Biochemist: What surface of the target does the binder cover?

Structural biologist: The target is an Asp23/Gls24 family envelope stress response protein from Fervidobacterium, possibly one domain of it. The binder covers an exposed strand edge and the neighbouring helices. Everything we say about binding comes from computed structures rather than measurements.

Biochemist: The target sequence is: MKFQGTCGEIEVTEKALKKIVYYALTELSDRLNVAAKNWLQKVLNVFSSEESNVVINEDEASITVDLYVAIGYGINIPETFAMLKEKIIESFKKHLALENVEVNMHVTEVK

The starting minibinder, of 76 residues, is: GKEYDVVKVIVYLDGKIVVEPPEGVEVPEKFAKFIERLKNLSFADIIKILKQENVKSILEVADDGNLALPITLELN

A model of the two together, with the target as the first chain:
Amino acid sequence: MKFQGTCGEIEVTEKALKKIVYYALTELSDRLNVAAKNWLQKVLNVFSSEESNVVINEDEASITVDLYVAIGYGINIPETFAMLKEKIIESFKKHLALENVEVNMHVTEVK
Amino acid sequence: GKEYDVVKVIVYLDGKIVVEPPEGVEVPEKFAKFIERLKNLSFADIIKILKQENVKSILEVADDGNLALPITLELN
């Protein structure tokens, strides 16, 4: 992804974009109840080992983040997913001044 | 090549800034002031300034896993 100005240009690699997502989720962990925190730790372990569970599609001024996660008992799915989305969007705005961020959650497995 | 004539500045996403001039060379005052200005800014504001200052760089994952934006300032 490239951030172009009048004279300069800053490129952000796809790997760096995925790392921003990873950091956003690690920061969220402190605001979750125990069940949701444990679930999020499992999600983060998968992200760090495979990266295929985070898909980023980019345009000049926007990104779409697709997260593929398994869910289980003991978490409030609507609430937890809303918190994840909000945190990711906040992080891209905070770090990159990127306003056009769409986050989609996809459930791959229910345990 | 040109690393002998440059000050390398690495800006990390967490706000840490590392300055690496050539051995035995002091950082010129204009660059020191520029670097000091960056220390007081958010990462998004730093990117905005670098775009205005005709800086080209790539935000990437460094060897330690941190997000880093390496900048090269030519001593001329």

How do they meet?

Structural biologist: Binder V55, S57 and L59 pair through their backbones with target E9, E11 and T13. Binder I47 and L50 cover target I10, while L67 lies along the helix bearing K19 and Y23. Each candidate is compared with the parent sequence, the best so far.

Biochemist: What do the binder replacements G65V and N66D do?

Structural biologist: Together they are predicted to be damaging. In the parent's fourth strand, G65 makes a backbone hydrogen bond to target Y23, which N66 grazes. The candidate has no reliable placement. Valine may restrict a backbone that needs glycine's freedom, though aspartate could contribute.

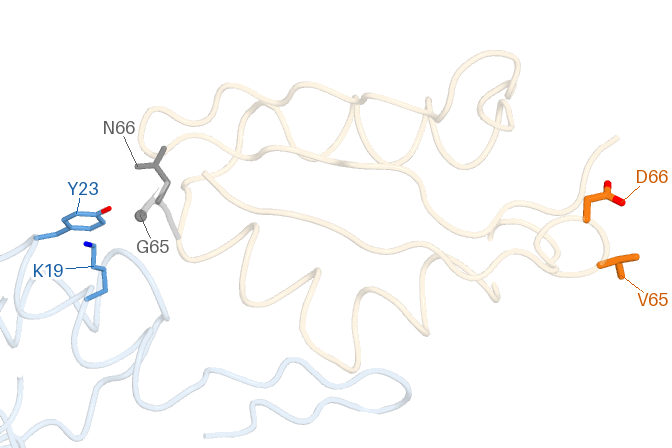
G65V and N66D on the parent's pose near target K19 and Y23, with old side chains gray, new ones orange and target residues blue. Dashes in these pictures mark polar contacts in a single prediction; some don't hold up in repeat predictions, and the text doesn't count them.

Biochemist: And S57F with I58T?

Structural biologist: The pair is predicted to be damaging. S57 pairs with target E9 and E11, and I58 rests against E11, but the candidate's docking is uncertain. Phenylalanine might crowd the paired strands.

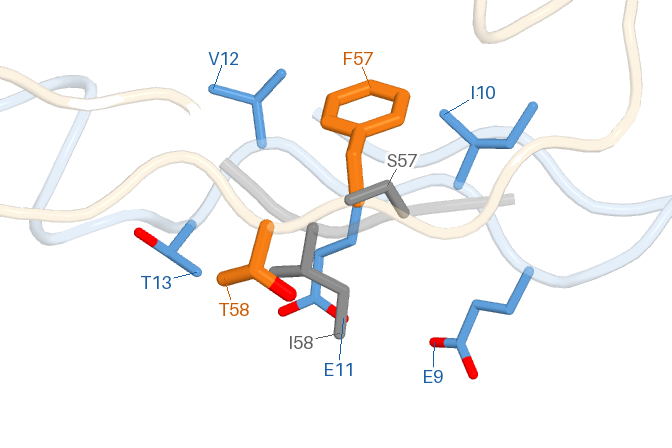
S57F and I58T beside target E9 through T13.

Biochemist: What about S57R with L59F?

Structural biologist: This is also predicted to be damaging, with no dependable binding mode. Both residues belong to the pairing strand, where L59 also touches target V12. Either larger side chain could be responsible.

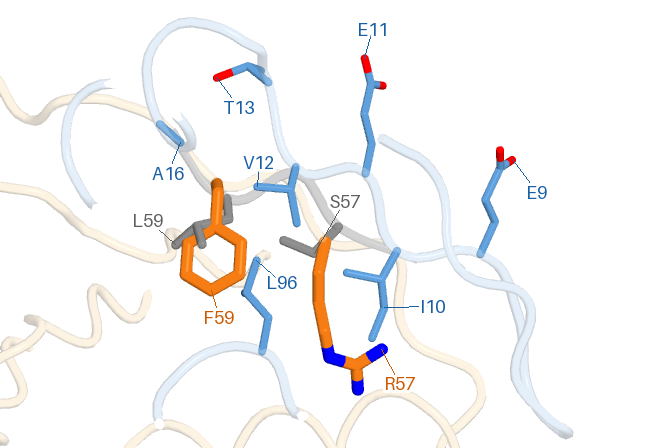
S57R and L59F near target E9 through T13, A16 and L96.

Biochemist: How does L59S with E60F fare?

Structural biologist: It is predicted to be damaging, and the complex is poorly defined. Serine probably cannot replace leucine's nonpolar cover over target V12. Binder E60 only skims T13 and A16, so phenylalanine's role is unclear.

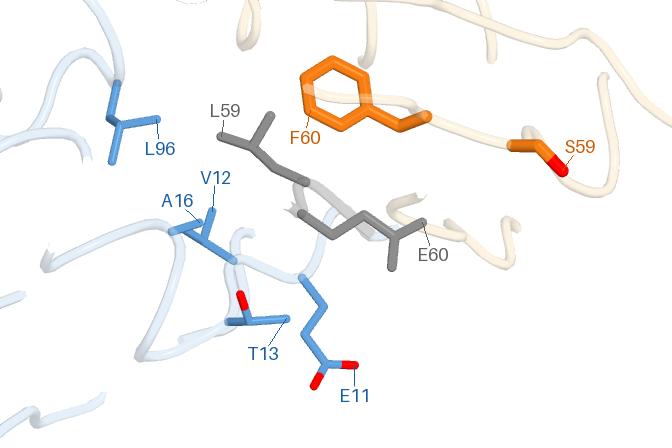
L59S and E60F on the parent's pose, near target V12, T13 and A16.

Biochemist: Next, K56N with S57A?

Structural biologist: These are predicted to be advantageous and enter the parent sequence. Where K56 hardly reached target E9, N56 hydrogen-bonds to its backbone. A57 keeps the strand pairing and adds contact with I10, a nonpolar partner suited to its methyl group. Binder I47 gains target L96, although contacts with G8, I20 and H95 are lost elsewhere. Neither replacement can take sole credit.

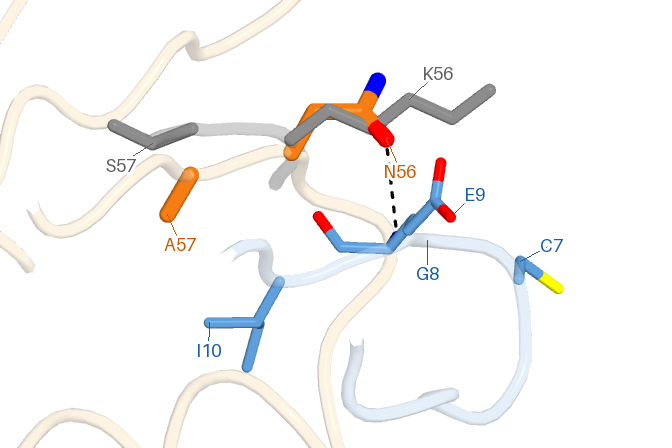
K56N and S57A beside target C7 through I10.

Biochemist: What if that asparagine becomes glutamate, N56E?

Structural biologist: That alone is predicted to be damaging. N56 bonded to the backbone of target E9, whereas the candidate has no trustworthy placement. A plausible cause is repulsion between the new negative charge and E9.

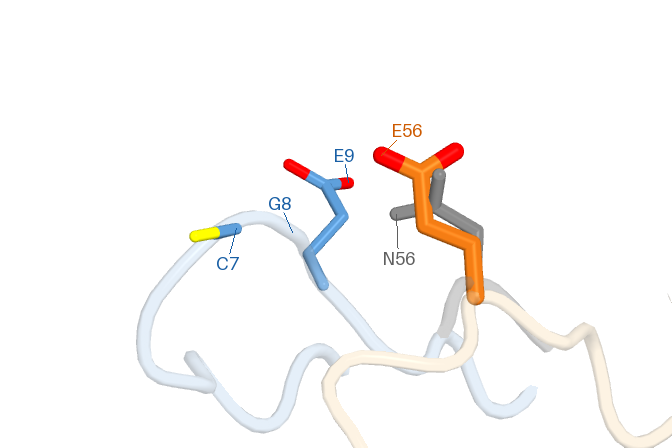
N56E near target C7, G8 and E9.

Biochemist: And F43I with G65P?

Structural biologist: The combination is predicted to be severely damaging, leaving the docking unresolved. F43, in the binder's second helix, only brushes target H95, while G65's backbone now bonds to K19 in the parent. Proline's rigid ring may distort that backbone, but its effect isn't isolated.

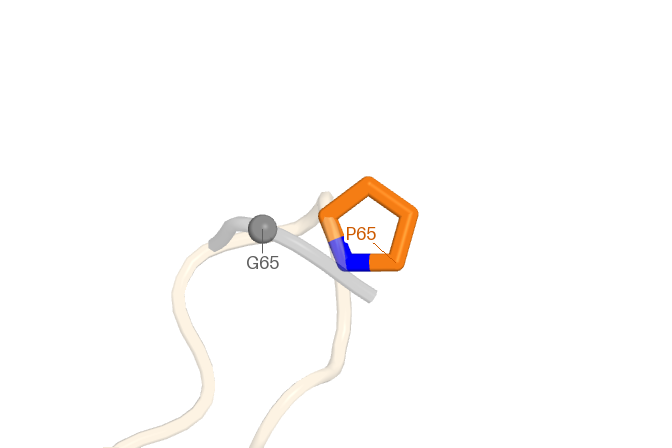
G65P on the parent's pose, with no target residue close enough to draw.

Biochemist: What happens with I47A and E60L?

Structural biologist: They are predicted to be very damaging, and no convincing complex emerges. Alanine would shorten the helix residue that meets target L96, perhaps leaving a hydrophobic gap. E60's faint contacts say little about leucine's part.

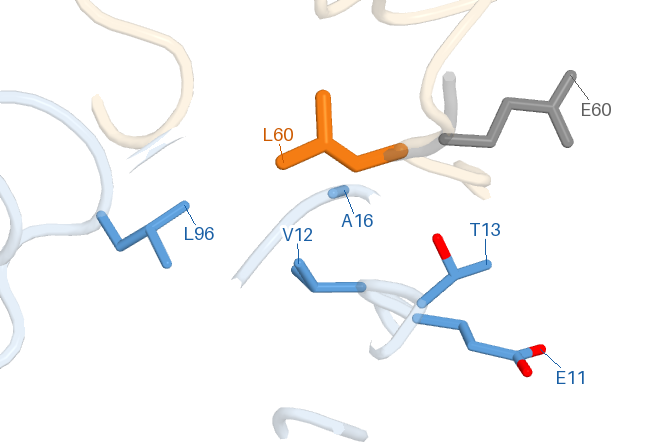
E60L near target V12, T13 and A16.

Biochemist: How about I58P alone?

Structural biologist: It is predicted to be strongly damaging. I58 lies against target E11 and T13; with proline, the binder's position is uncertain. Proline lacks a backbone NH and fits poorly within strands, so it probably disrupts the pairing on either side.

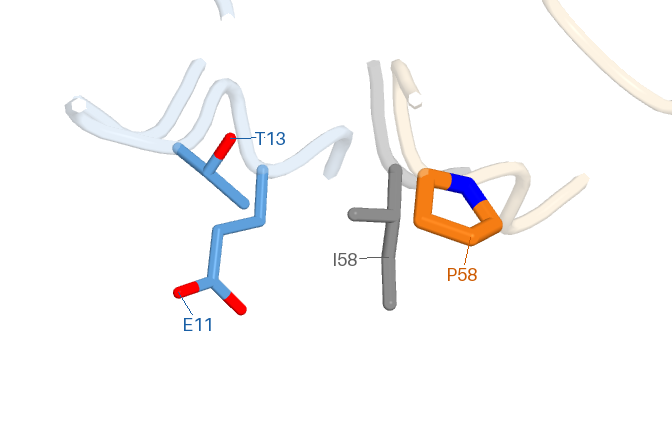
I58P beside target E11 and T13.

Biochemist: What of L13A with L59Y?

Structural biologist: This pair is predicted to be tolerated, with no clear gain, so the parent stays. Binder A13 gives up leucine's loop contact with target Y23. Y59 keeps the strand pairing and V12 contact, reaches H95 and L96, and hydrogen-bonds to H95. Binder F43 and A44 gain contacts with H95 and K94, respectively, while I58 loses E11. Gains and losses may cancel.

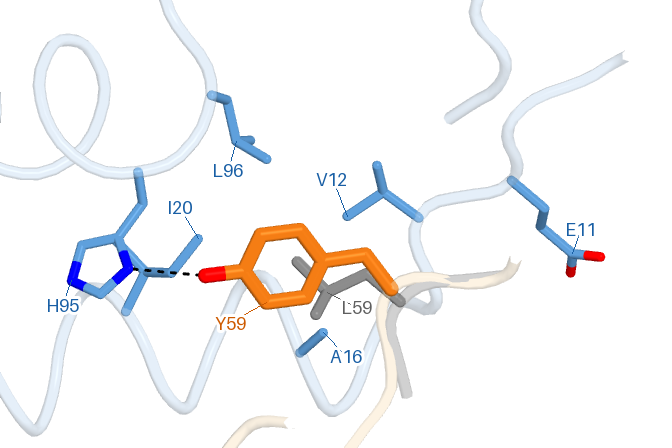
L59Y among target V12, H95 and L96.

Biochemist: And A44W?

Structural biologist: It is predicted to be highly advantageous and is carried forward. A44, in the second helix, touched target H95 and made a backbone bond with it. Tryptophan loses that bond but lies against both H95 and I20, suggesting that its broad ring fills space between the target's helices. Binder K51 gains a hydrogen bond to the L96 backbone, while I47 loses L96 and V61 loses A16.

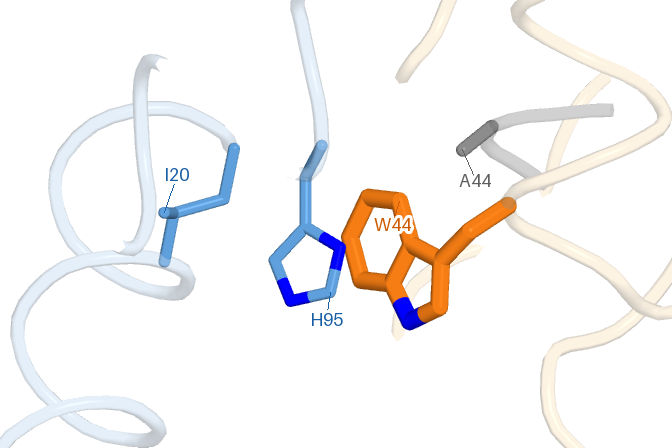
A44W beside target I20 and H95, with the old binder laid onto the new pose.

Biochemist: What do V61E and G65R do?

Structural biologist: They are predicted to be severely damaging, with no reliable arrangement of the chains. Binder V61 touches target K15, and G65 bonds to K19. Glutamate might seem suited to lysine, but it sacrifices nonpolar contact, and arginine brings positive charge near K19. Either could matter.

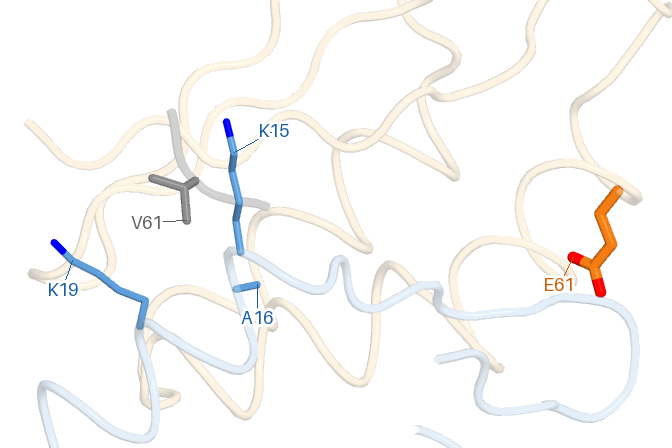
V61E on the parent's pose, near target K15, A16 and K19.

Biochemist: Suppose L59Y comes with K51L?

Structural biologist: That combination is predicted to be very damaging, and its placement is unresolved. Binder K51 touches target F3 and bonds to the L96 backbone, a bond leucine's side chain cannot make. Y59 was accommodated earlier, which casts suspicion on K51L, but tyrosine might now compete with W44 for room near H95.

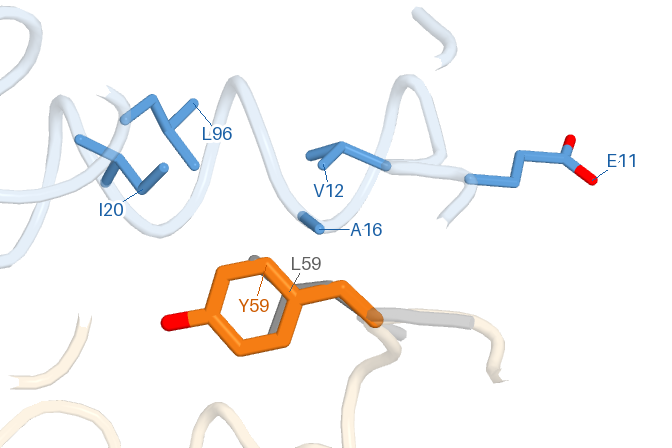
L59Y near target V12, I20 and L96.

Biochemist: And I58L with P70I?

Structural biologist: These are predicted to be tolerated, leaving the parent unchanged. L58 rests on target E11, which I58 only grazes in this parent, while L59 loses a hydrogen bond to T13. Binder position 70 has no consistent target contact either way. Leucine presumably preserves the strand's shape.

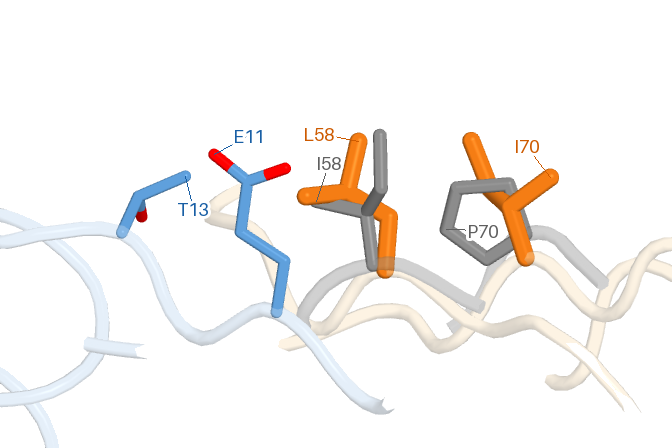
I58L and P70I, with target E11 and T13.

Biochemist: What about L59K alone?

Structural biologist: It is predicted to be strongly damaging. Leucine pairs with target E11 and T13 and covers V12, but the lysine candidate finds no dependable fit. Burying a charge against that nonpolar patch is probably costly.

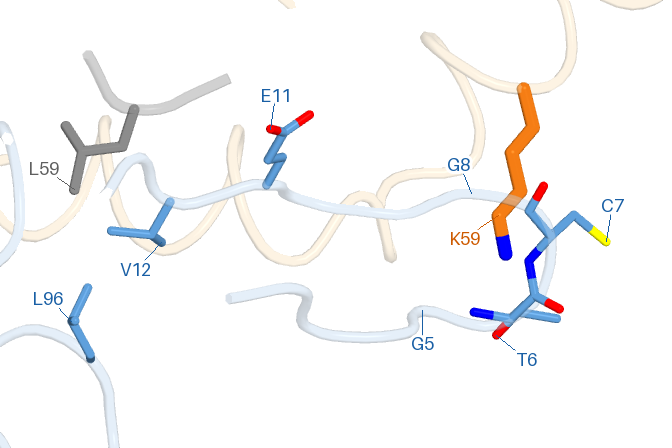
L59K on the parent's pose, near target E11, V12 and L96.

Biochemist: How do L13Y and N56S fare?

Structural biologist: Together they are predicted to be advantageous and join the parent sequence. Binder Y13 retains the contact with target Y23, and L67 gains a backbone hydrogen bond to it. S56 only skims G8 and E9, giving up asparagine's bond, which therefore seems dispensable. Contact between the aromatic rings may help, but the replacements aren't separated.

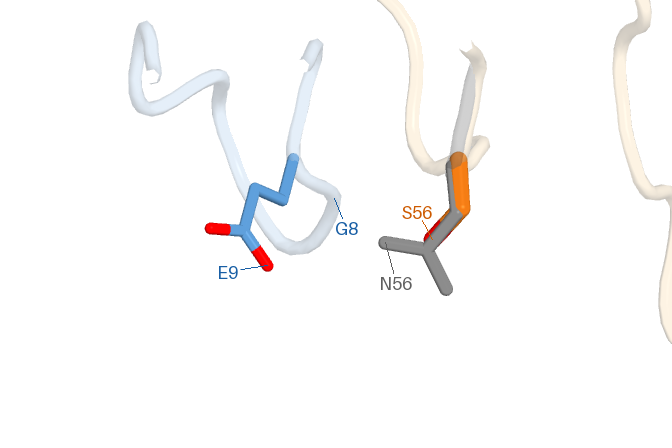
N56S beside target G8 and E9.

Biochemist: And L59A with E60F?

Structural biologist: This candidate is predicted to be severely damaging, with uncertain docking. Alanine probably leaves target V12 poorly covered. However, E60F, at the fringe of T13 and A16, also accompanied L59S and could contribute in both cases.

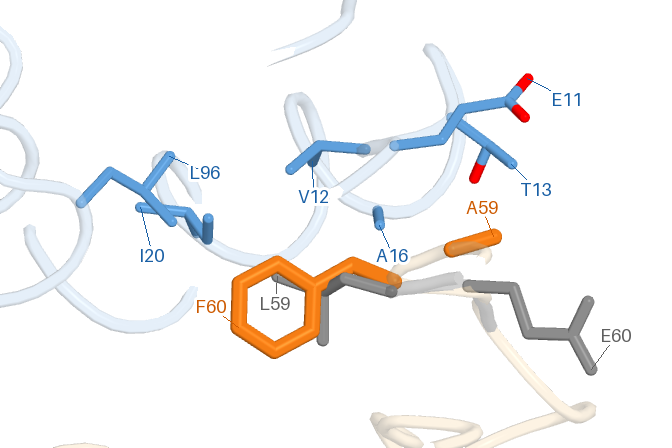
L59A and E60F near target V12, T13 and A16.

Biochemist: What about L59D with G65A?

Structural biologist: They are predicted to be highly damaging, yielding no credible complex. Aspartate would put a charge where leucine meets target V12, near the acidic E11. Alanine might also disturb the backbone bond to K19.

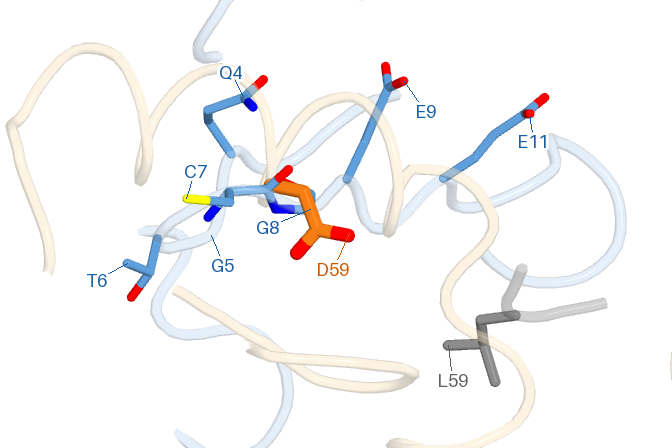
L59D on the parent's pose, near target G8, E9 and E11.

Biochemist: And W44A?

Structural biologist: The reversal is predicted to be strongly damaging. Alanine regains the backbone bond with target H95 and touches L96, but loses I20. Binder Y13, I47 and I58 gain contacts, while K51, V55 and L59 lose hydrogen bonds to L96, E9 and T13, respectively. This supports tryptophan's role as an anchor.

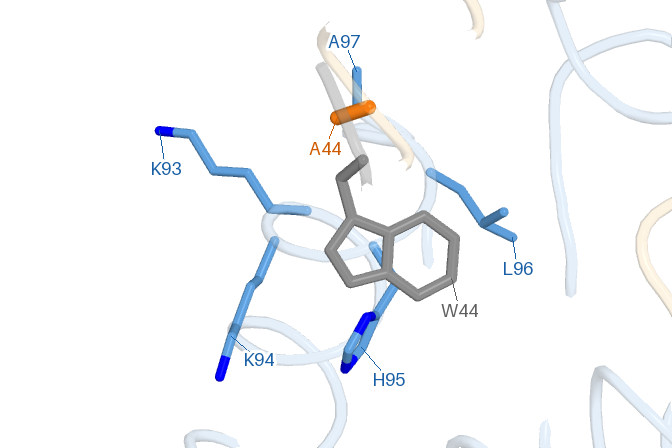
W44A near target H95 and L96, with the old binder laid onto the new pose.

Biochemist: Which design comes out best?

Structural biologist: The one carrying L13Y, A44W, K56S and S57A. It has a confidently modelled interface and is predicted to be far better than the start.

Its sequence is: GKEYDVVKVIVYYDGKIVVEPPEGVEVPEKFAKFIERLKNLSFWDIIKILKQENVSAILEVADDGNLALPITLELN

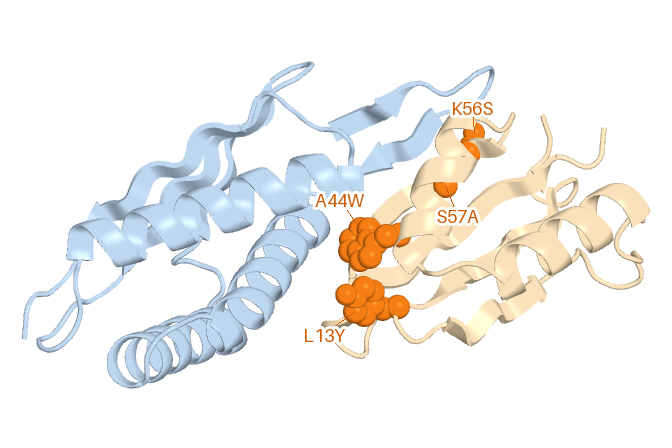
The final complex, with the target pale blue, the binder pale orange and side chains differing from the start as orange spheres.

Biochemist: So what does this target want from a binder?

Structural biologist: The predictions favor an intact strand, binder 55 to 59, paired with target E9 to T13. Within it they favor a small neutral residue at 56, alanine at 57, isoleucine or leucine at 58, and leucine at 59 against V12. The clearest gain is tryptophan at 44, spanning target I20 and H95. Around these, the favored design has L50 on target I10, K51 bonding to L96, and Y13, V61, G65, N66 and L67 along the helix from K15 to Y23.

The predictions argue against glutamate at 56, proline at 58, lysine at 59 and shrinking 44 to alanine. Bulky residues at 57, small or acidic ones at 59, and replacing I47, K51, V61 or G65 also look risky, though that evidence comes only from paired replacements.